How do you grip a surface where greasy side chains, charges and exposed backbone sit side by side? That is the problem this site on Terrelysin poses for a nanobody.

Here is the target: MSGKDSSVVIHIKNTMMGGLLEIKNAELKEGKFHEDGNKDVEISAADISKKIATPHTAIDICASASSAGKGLEGSIELYDSGTKICKFTWKDPASGDNDFRVSDFQLGGPYLAIPQGWNRSGSLGRVTVDVMKRE

And here is our starting binder: QVQLVESGGGLVQAGGSLRLSCTASGYDASKLNFAWYRQAPGKERELVAAIPQYGSPMYADSVKGRFTISRDNTKNTVSLQMDSLKPEDTAVYYCNAFYFDVVRNIITTFWGQGTQVTVSS

Co-folded model of the target and the binder:
Amino acid sequence: MSGKDSSVVIHIKNTMMGGLLEIKNAELKEGKFHEDGNKDVEISAADISKKIATPHTAIDICASASSAGKGLEGSIELYDSGTKICKFTWKDPASGDNDFRVSDFQLGGPYLAIPQGWNRSGSLGRVTVDVMKRE
Amino acid sequence: QVQLVESGGGLVQAGGSLRLSCTASGYDASKLNFAWYRQAPGKERELVAAIPQYGSPMYADSVKGRFTISRDNTKNTVSLQMDSLKPEDTAVYYCNAFYFDVVRNIITTFWGQGTQVTVSS
Repeated sequence: MSGKDSSVVIHIKNTMMGGLLEIKNAELKEGKFHEDGNKDVEISAADISKKIATPHTAIDICASASSAGKGLEGSIELYDSGTKICKFTWKDPASGDNDFRVSDFQLGGPYLAIPQGWNRSGSLGRVTVDVMKRE
Repeated sequence: QVQLVESGGGLVQAGGSLRLSCTASGYDASKLNFAWYRQAPGKERELVAAIPQYGSPMYADSVKGRFTISRDNTKNTVSLQMDSLKPEDTAVYYCNAFYFDVVRNIITTFWGQGTQVTVSS
């Protein structure tokens, strides 16, 4: 069946001078986490939740629908050395518009972590987050 | 609909300075967060500096101490003063604005068309 190929690559860049960027509480309501460029090599939510980026490195999180015509929906939480920065929640449903949301973010706080580049229709695509911290 | 118009790009020798400007229209600029991004050929667009609606400016490490972002809400402008320029600063620079709807957890973002900065050795 020819259907929508729901997928996302979340590229989170640690641009902080000092700090350990950490993924926590990765979850999928629909779909699978997998290796970049290889949807057949699944990665568990527990292993996604262990990903870290030291300063000037990045985390890649790849997720796709389990099969053509299925949707994708999940979330991750972003931390700096034990301090929560925000939660990202995404939907790439089998039909209808995509969504990429940010919650638990402190406006006026010390962080900036705004997702850019996601697509409202088709595949969510590549979402880039540059993480900055006010010093 | 917010529109962003950049100016001030050009060719400059290493060690020189440029000042980029971005004028916002179609929305109350005092309610926006502004940022400058850049994209060199063959590279992903990267965040260079940001000036939130509230709070002090923020900078990428690679430009800290050399670049200064500022805003003038009465003129609906954001500027990027770029000093001590290096060849690796060569890129298209994009003005970016966004606001965050905390009730809906939705980010609305706007981009300018970009302005080329070329730093020769």

Residues are numbered sequentially along each chain, not by an antibody scheme. Nothing is measured in a lab: every structure and every effect comes from a computer prediction.

## Variant 1

We begin with Ala50Ile+Phe98Val+Ile107Leu. On the target, Leu112 is grazed by binder Ala50, Leu112 and Ile114 meet binder Phe98, and Val102, Ile114 and Pro115 meet binder Ile107. Predicted affinity decreases sharply. Val98 reaches only target Ile114, and two hydrogen bonds vanish elsewhere. Losing the ring may contribute.

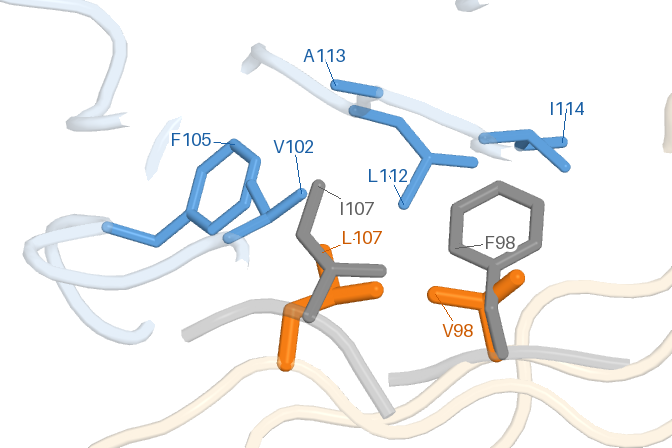
Ile107Leu and Phe98Val near target Val102 and Ile114, with old side chains gray, new ones orange and target residues blue. Only one of the repeated predictions is pictured each time, with dashes for its possible hydrogen bonds; the text goes by what most predictions agree on, which may be fewer bonds.

## Variant 2

Next comes Pro52Asp+Gly55Ser+Asn96His. The first two positions skim target Arg134, the third Gln116. Here predicted affinity decreases. Asp52 forms no salt bridge with that arginine, so its charge may go uncompensated.

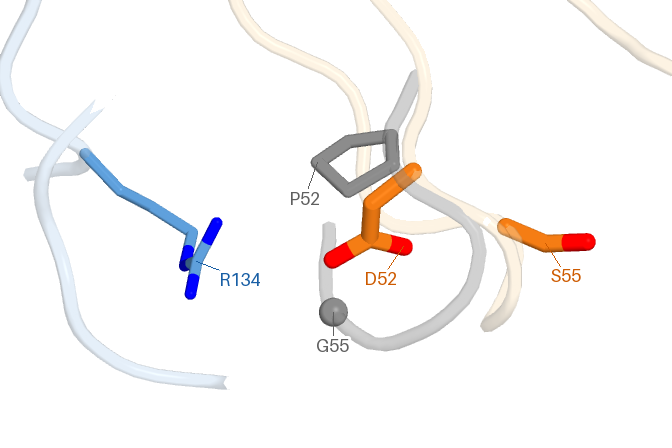
Pro52Asp and Gly55Ser beside target Arg134.

## Variant 3

Asn96Asp+Asn105Gly+Ile107Asp changes residues lying by target Gln116, Ser103 and the Val102/Ile114 patch, respectively. We see a large decrease in predicted affinity. The binder shifts, and Asp107 pairs with target Arg101 but approaches Asp99. A charge probably suits the original greasy patch poorly.

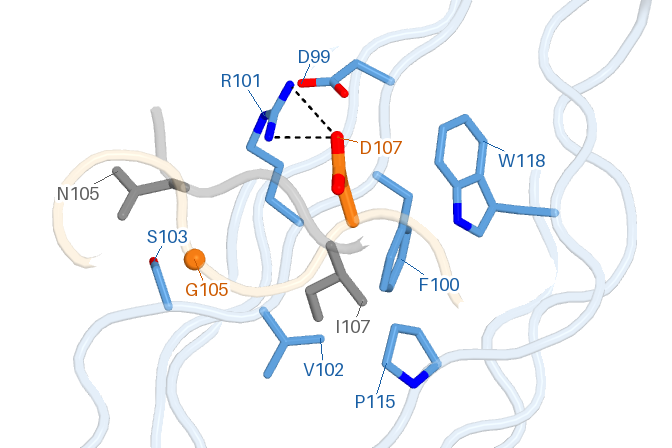
Ile107Asp and Asn105Gly near target Asp99, Arg101 and Ser103.

## Variant 4

Ser56Ile+Thr109Asn replaces residues that hydrogen-bond to target Arg134 and Gln116. Predicted affinity decreases. Ile56 now rests against the arginine, while Asn109 hardly reaches the target. The lost bonds are a plausible cause, though we cannot separate them.

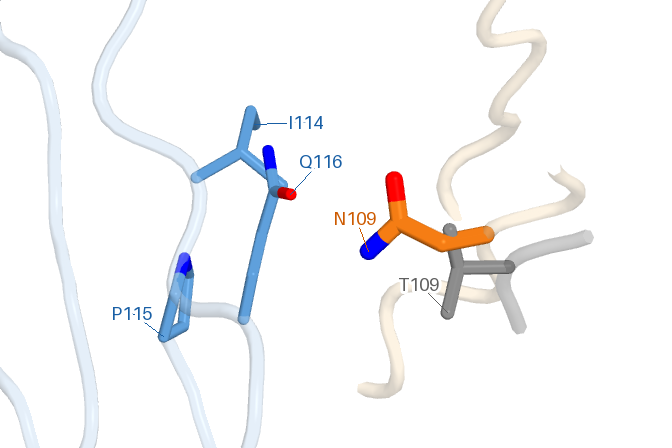
Thr109Asn beside target Ile114, Pro115 and Gln116.

## Variant 5

Now take Asn105Gly+Ile107Val, in CDR3. Asn105 lies on target Ser103, and Ile107 on target Val102, Ile114 and Pro115. Predicted affinity increases, making this the running best. Gly105 forms a backbone-to-backbone hydrogen bond with target Val102, while Val107 keeps target Ile114. Together they may let the loop settle against the strand.

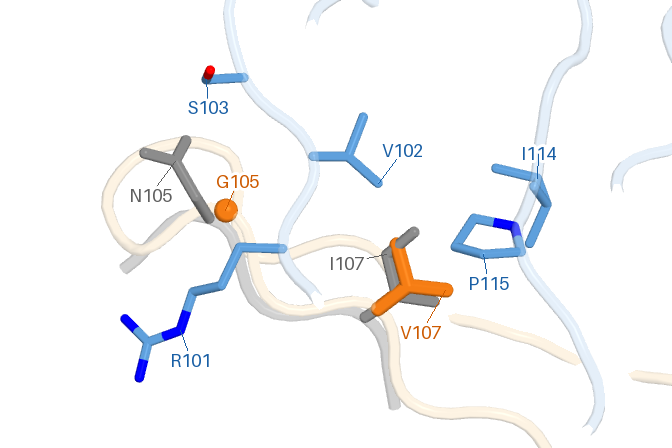
Ile107Val and Asn105Gly near target Val102, Ser103 and Ile114.

## Variant 6

Consider Pro57Thr+Met58Phe+Phe100Tyr. Pro57 has no stable contact, Met58 touches target Tyr111, Leu112, Met132 and Arg134, and binder Phe100 touches target Val102 and Phe105. The result is an increase in predicted affinity, and all three carry forward. Phe58 adds target Pro110 and Lys133, while Tyr100 hydrogen-bonds to the target's Val102 backbone and reaches its Leu107. Broader packing, the new bond or both could be responsible.

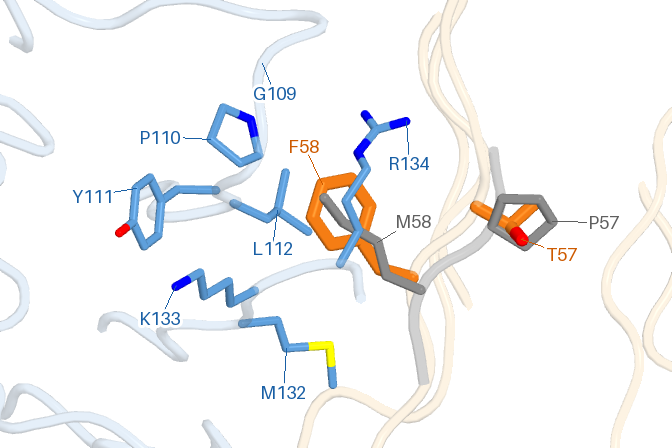
Met58Phe and Pro57Thr near target Pro110, Lys133 and Arg134.

## Variant 7

Tyr54Asn+Phe98Asn exchanges rings resting on target Gly108 and Ile114 for amides. Predicted affinity decreases. Asn54 only grazes the glycine, and Asn98 still meets the isoleucine, but a small polar group is probably a poorer partner for it.

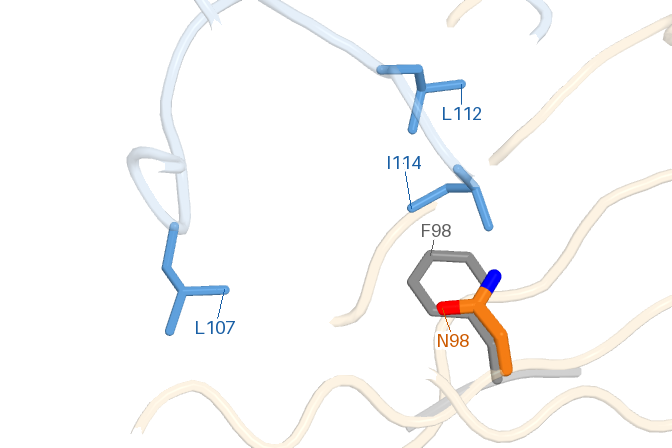
Phe98Asn near target Leu107, Leu112 and Ile114.

## Variant 8

In Pro52Leu+Ser56Ile+Arg104Thr, the proline skims target Arg134, the serine hydrogen-bonds to it, and binder Arg104 bonds through its backbone to target Arg101. Predicted affinity increases, giving a new running best. Leu52 reaches target Leu107, Ile56 covers target Gly108 and Arg134, and Thr104 keeps the backbone bond. Added nonpolar contact likely helps. Ser56Ile also appears in variant 4, so a mutation's company matters.

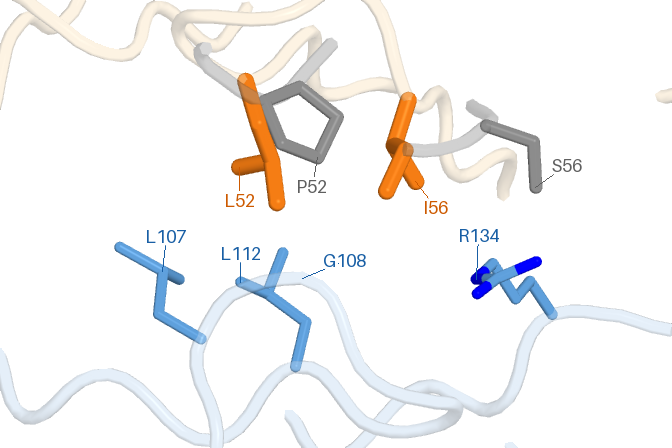
Ser56Ile and Pro52Leu near target Leu107, Gly108 and Arg134.

## Variant 9

With Ala50Ile+Ile106Leu, we change an alanine grazing target Leu112 and an isoleucine against target Arg101 and Trp118. Predicted affinity decreases. Ile50 presses on Leu112, while Leu106 loses the tryptophan. Crowding at binder position 50 is one possibility, consistent with variant 1.

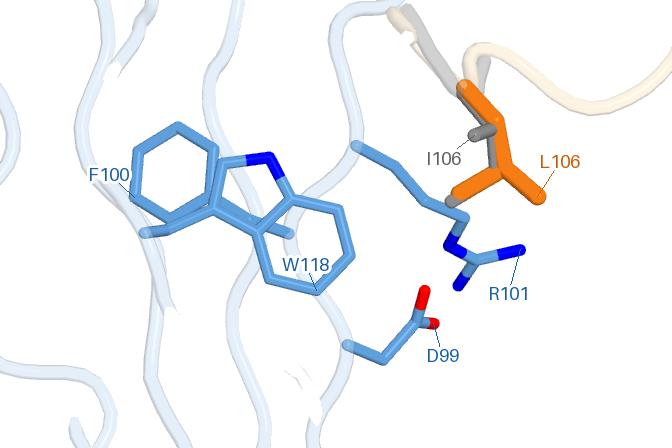
Ile106Leu near target Arg101 and Trp118.

## Variant 10

What about Gln53Lys+Val107Phe? Gln53 has no lasting contact, and Val107 touches target Ile114 and Pro115. Predicted affinity is essentially unchanged, so neither is kept. Phe107 adds target Val102 and Phe105, and the contacts do not explain why that brings no gain.

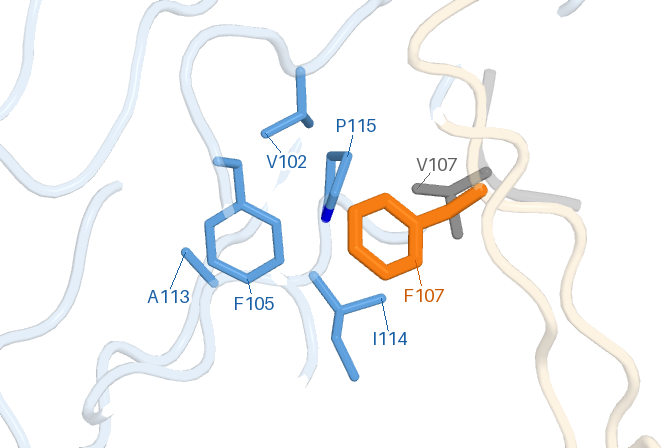
Val107Phe among target Val102, Phe105, Ile114 and Pro115.

## Variant 11

Asn33Asp+Phe58Met+Thr109Met alters a faint contact with target Leu107, the ring against target Pro110 and its neighbours, and faint contacts with target Pro115 and Gln116. This time predicted affinity decreases. Met109 gains packing, but Met58 gives up target Pro110 and Lys133, suggesting that the ring's breadth matters.

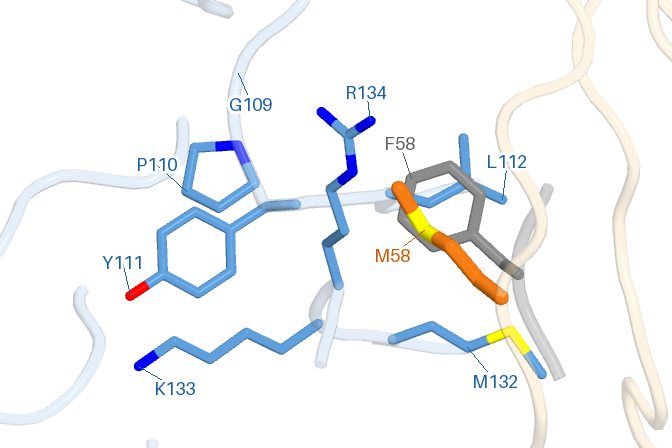
Phe58Met near target Pro110, Met132 and Lys133.

## Variant 12

Ile56Val+Ile106Ala trims one side chain on target Gly108 and Arg134, and another on target Arg101 and Trp118. Predicted affinity holds about level, and the running best stands. Each keeps only its arginine contact, so the other two contacts seem dispensable.

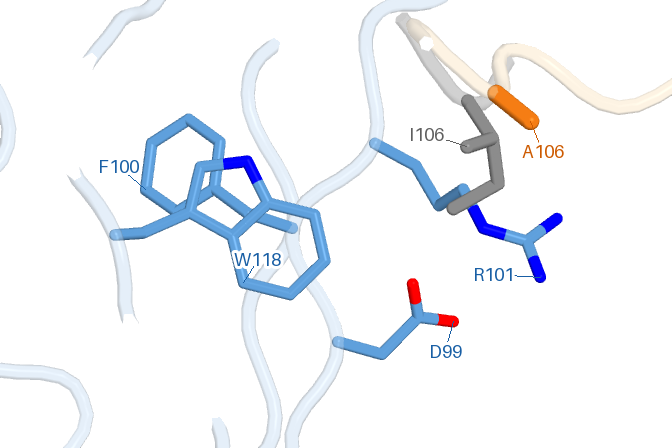
Ile106Ala near target Arg101 and Trp118.

## Variant 13

Phe58Tyr+Gly105Leu changes the ring between the target's Pro110 and Met132 loops and the glycine bonded to target Val102. There is little change in predicted affinity, and neither carries forward. Tyr58 trades some packing for hydrogen bonds to the backbone of target Gly108 and Gly109, while Leu105 preserves the backbone pairing. Gains and losses may cancel.

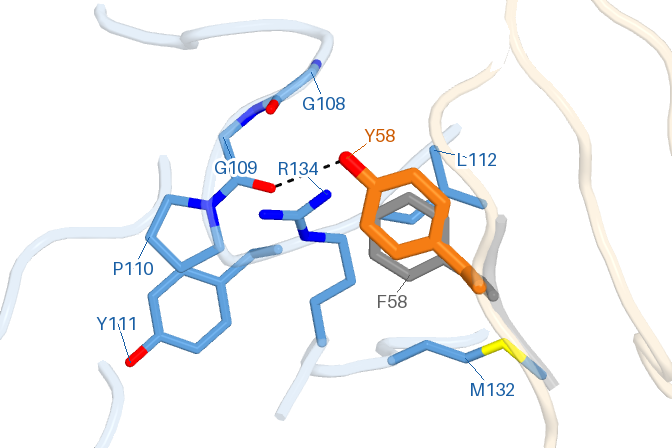
Phe58Tyr near target Gly108, Gly109 and Tyr111.

## Variant 14

Ile56Trp+Phe58Val enlarges the residue on target Gly108 and Arg134 and shrinks the one spanning those two loops. Predicted affinity decreases steeply. Trp56 adds target Gly109, but Val58 retains only target Met132. Bulk nearby apparently cannot replace the ring.

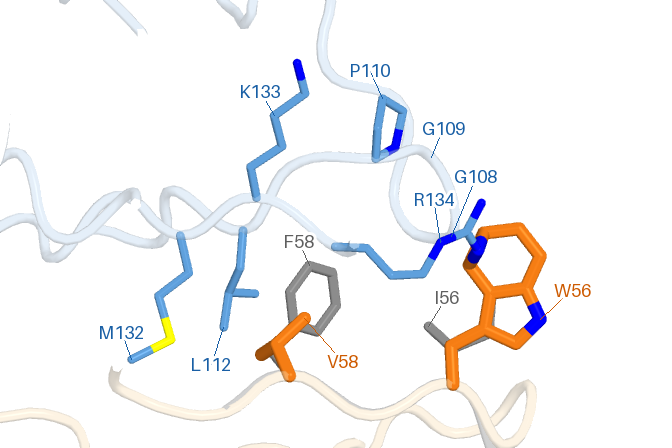
Phe58Val and Ile56Trp near target Gly109, Met132 and Arg134.

## Variant 15

We turn to Leu52Ile+Tyr100Thr+Thr109Arg. Leu52 touches target Leu107, Tyr100 covers target Val102, Phe105 and Leu107, and Thr109 skims target Pro115 and Gln116. The decrease in predicted affinity is large. Arg109 bonds to the target backbone, but Ile52 and Thr100 lose their predecessors' contacts, probably leaving the hydrophobic patch poorly covered.

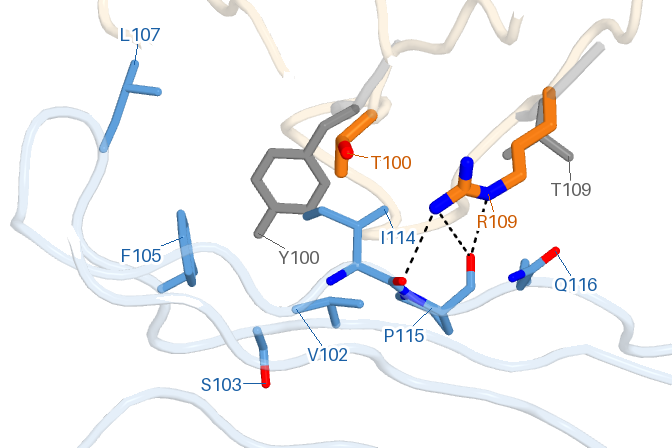
Thr109Arg and Tyr100Thr near target Val102, Phe105 and Gln116.

## Variant 16

Phe58Lys+Tyr59Trp+Tyr100Gly replaces three aromatics: one bridging the target loops, one grazing target Met132 and one bonded to target Val102. Predicted affinity decreases greatly. No reliable binding arrangement emerges, so we cannot read new contacts. Removing two well-packed rings is the likely cause.

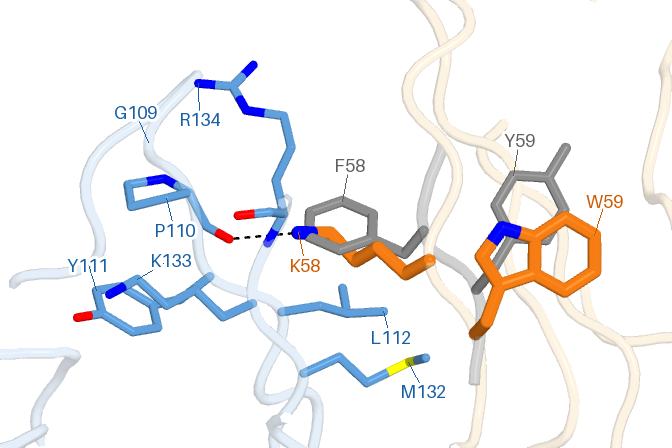
Phe58Lys and Tyr59Trp with target Tyr111, Met132 and Arg134.

## Variant 17

In Phe98Val+Gly105Ile+Ile106Phe, the outgoing residues meet target Ile114, the Val102 backbone, and Arg101 with Trp118, respectively. Predicted affinity shows a large decrease. Val98 scarcely reaches its partner, Ile105 packs without the backbone bond, and Phe106 keeps only the arginine. Since leucine preserves that bond, isoleucine's branching near the backbone may interfere.

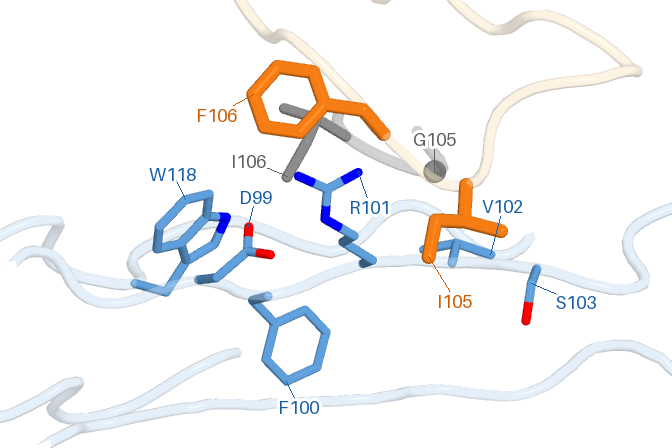
Ile106Phe and Gly105Ile near target Arg101, Val102 and Trp118.

## Variant 18

Asn96Gly+Phe98Tyr changes a residue skimming target Gln116 and the ring on target Ile114. Predicted affinity decreases. Tyr98 keeps its contact, Gly96 has no stable one, and binder Leu52 loses target Leu107. Either the added hydroxyl or a looser backbone could disturb the fit.

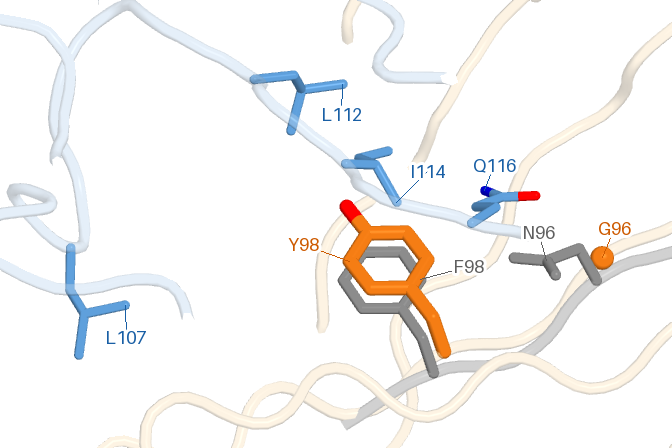
Phe98Tyr and Asn96Gly near target Leu107, Ile114 and Gln116.

## What this target wants

The overall best is variant 8, with predicted affinity far above the start. It carries Pro52Leu+Ser56Ile+Pro57Thr+Met58Phe+Phe100Tyr+Arg104Thr+Asn105Gly+Ile107Val.

Here is its sequence: QVQLVESGGGLVQAGGSLRLSCTASGYDASKLNFAWYRQAPGKERELVAAILQYGITFYADSVKGRFTISRDNTKNTVSLQMDSLKPEDTAVYYCNAFYYDVVTGIVTTFWGQGTQVTVSS

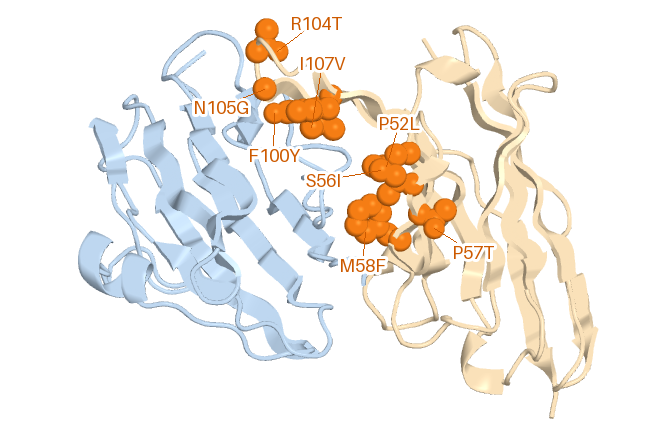
The final complex, with the target pale blue, the binder pale orange and mutated side chains as orange spheres.

Because the mutations come in groups, our lessons are inferences. The predictions favor two aromatic anchors on the binder: phenylalanine or tyrosine at 58, against target Tyr111, Leu112 and Arg134, and tyrosine at 100, over target Val102, Phe105 and Leu107. Around these, they favor phenylalanine at binder position 98, leucine at 52, nonpolar side chains at 56 and 107, and a residue at 105, such as glycine or leucine, that pairs with the target backbone. Framework Tyr37 and Glu44 supply polar links to target Gln116 and Arg126.

The predictions disfavor designs that shrink the binder's rings at 58, 98 or 100, put aspartate at 52 or 107, or put isoleucine at 50 or 105. Extra contacts alone do not reliably increase predicted affinity. The favored binder covers the target's greasy patches while hydrogen-bonding to the backbone beside them.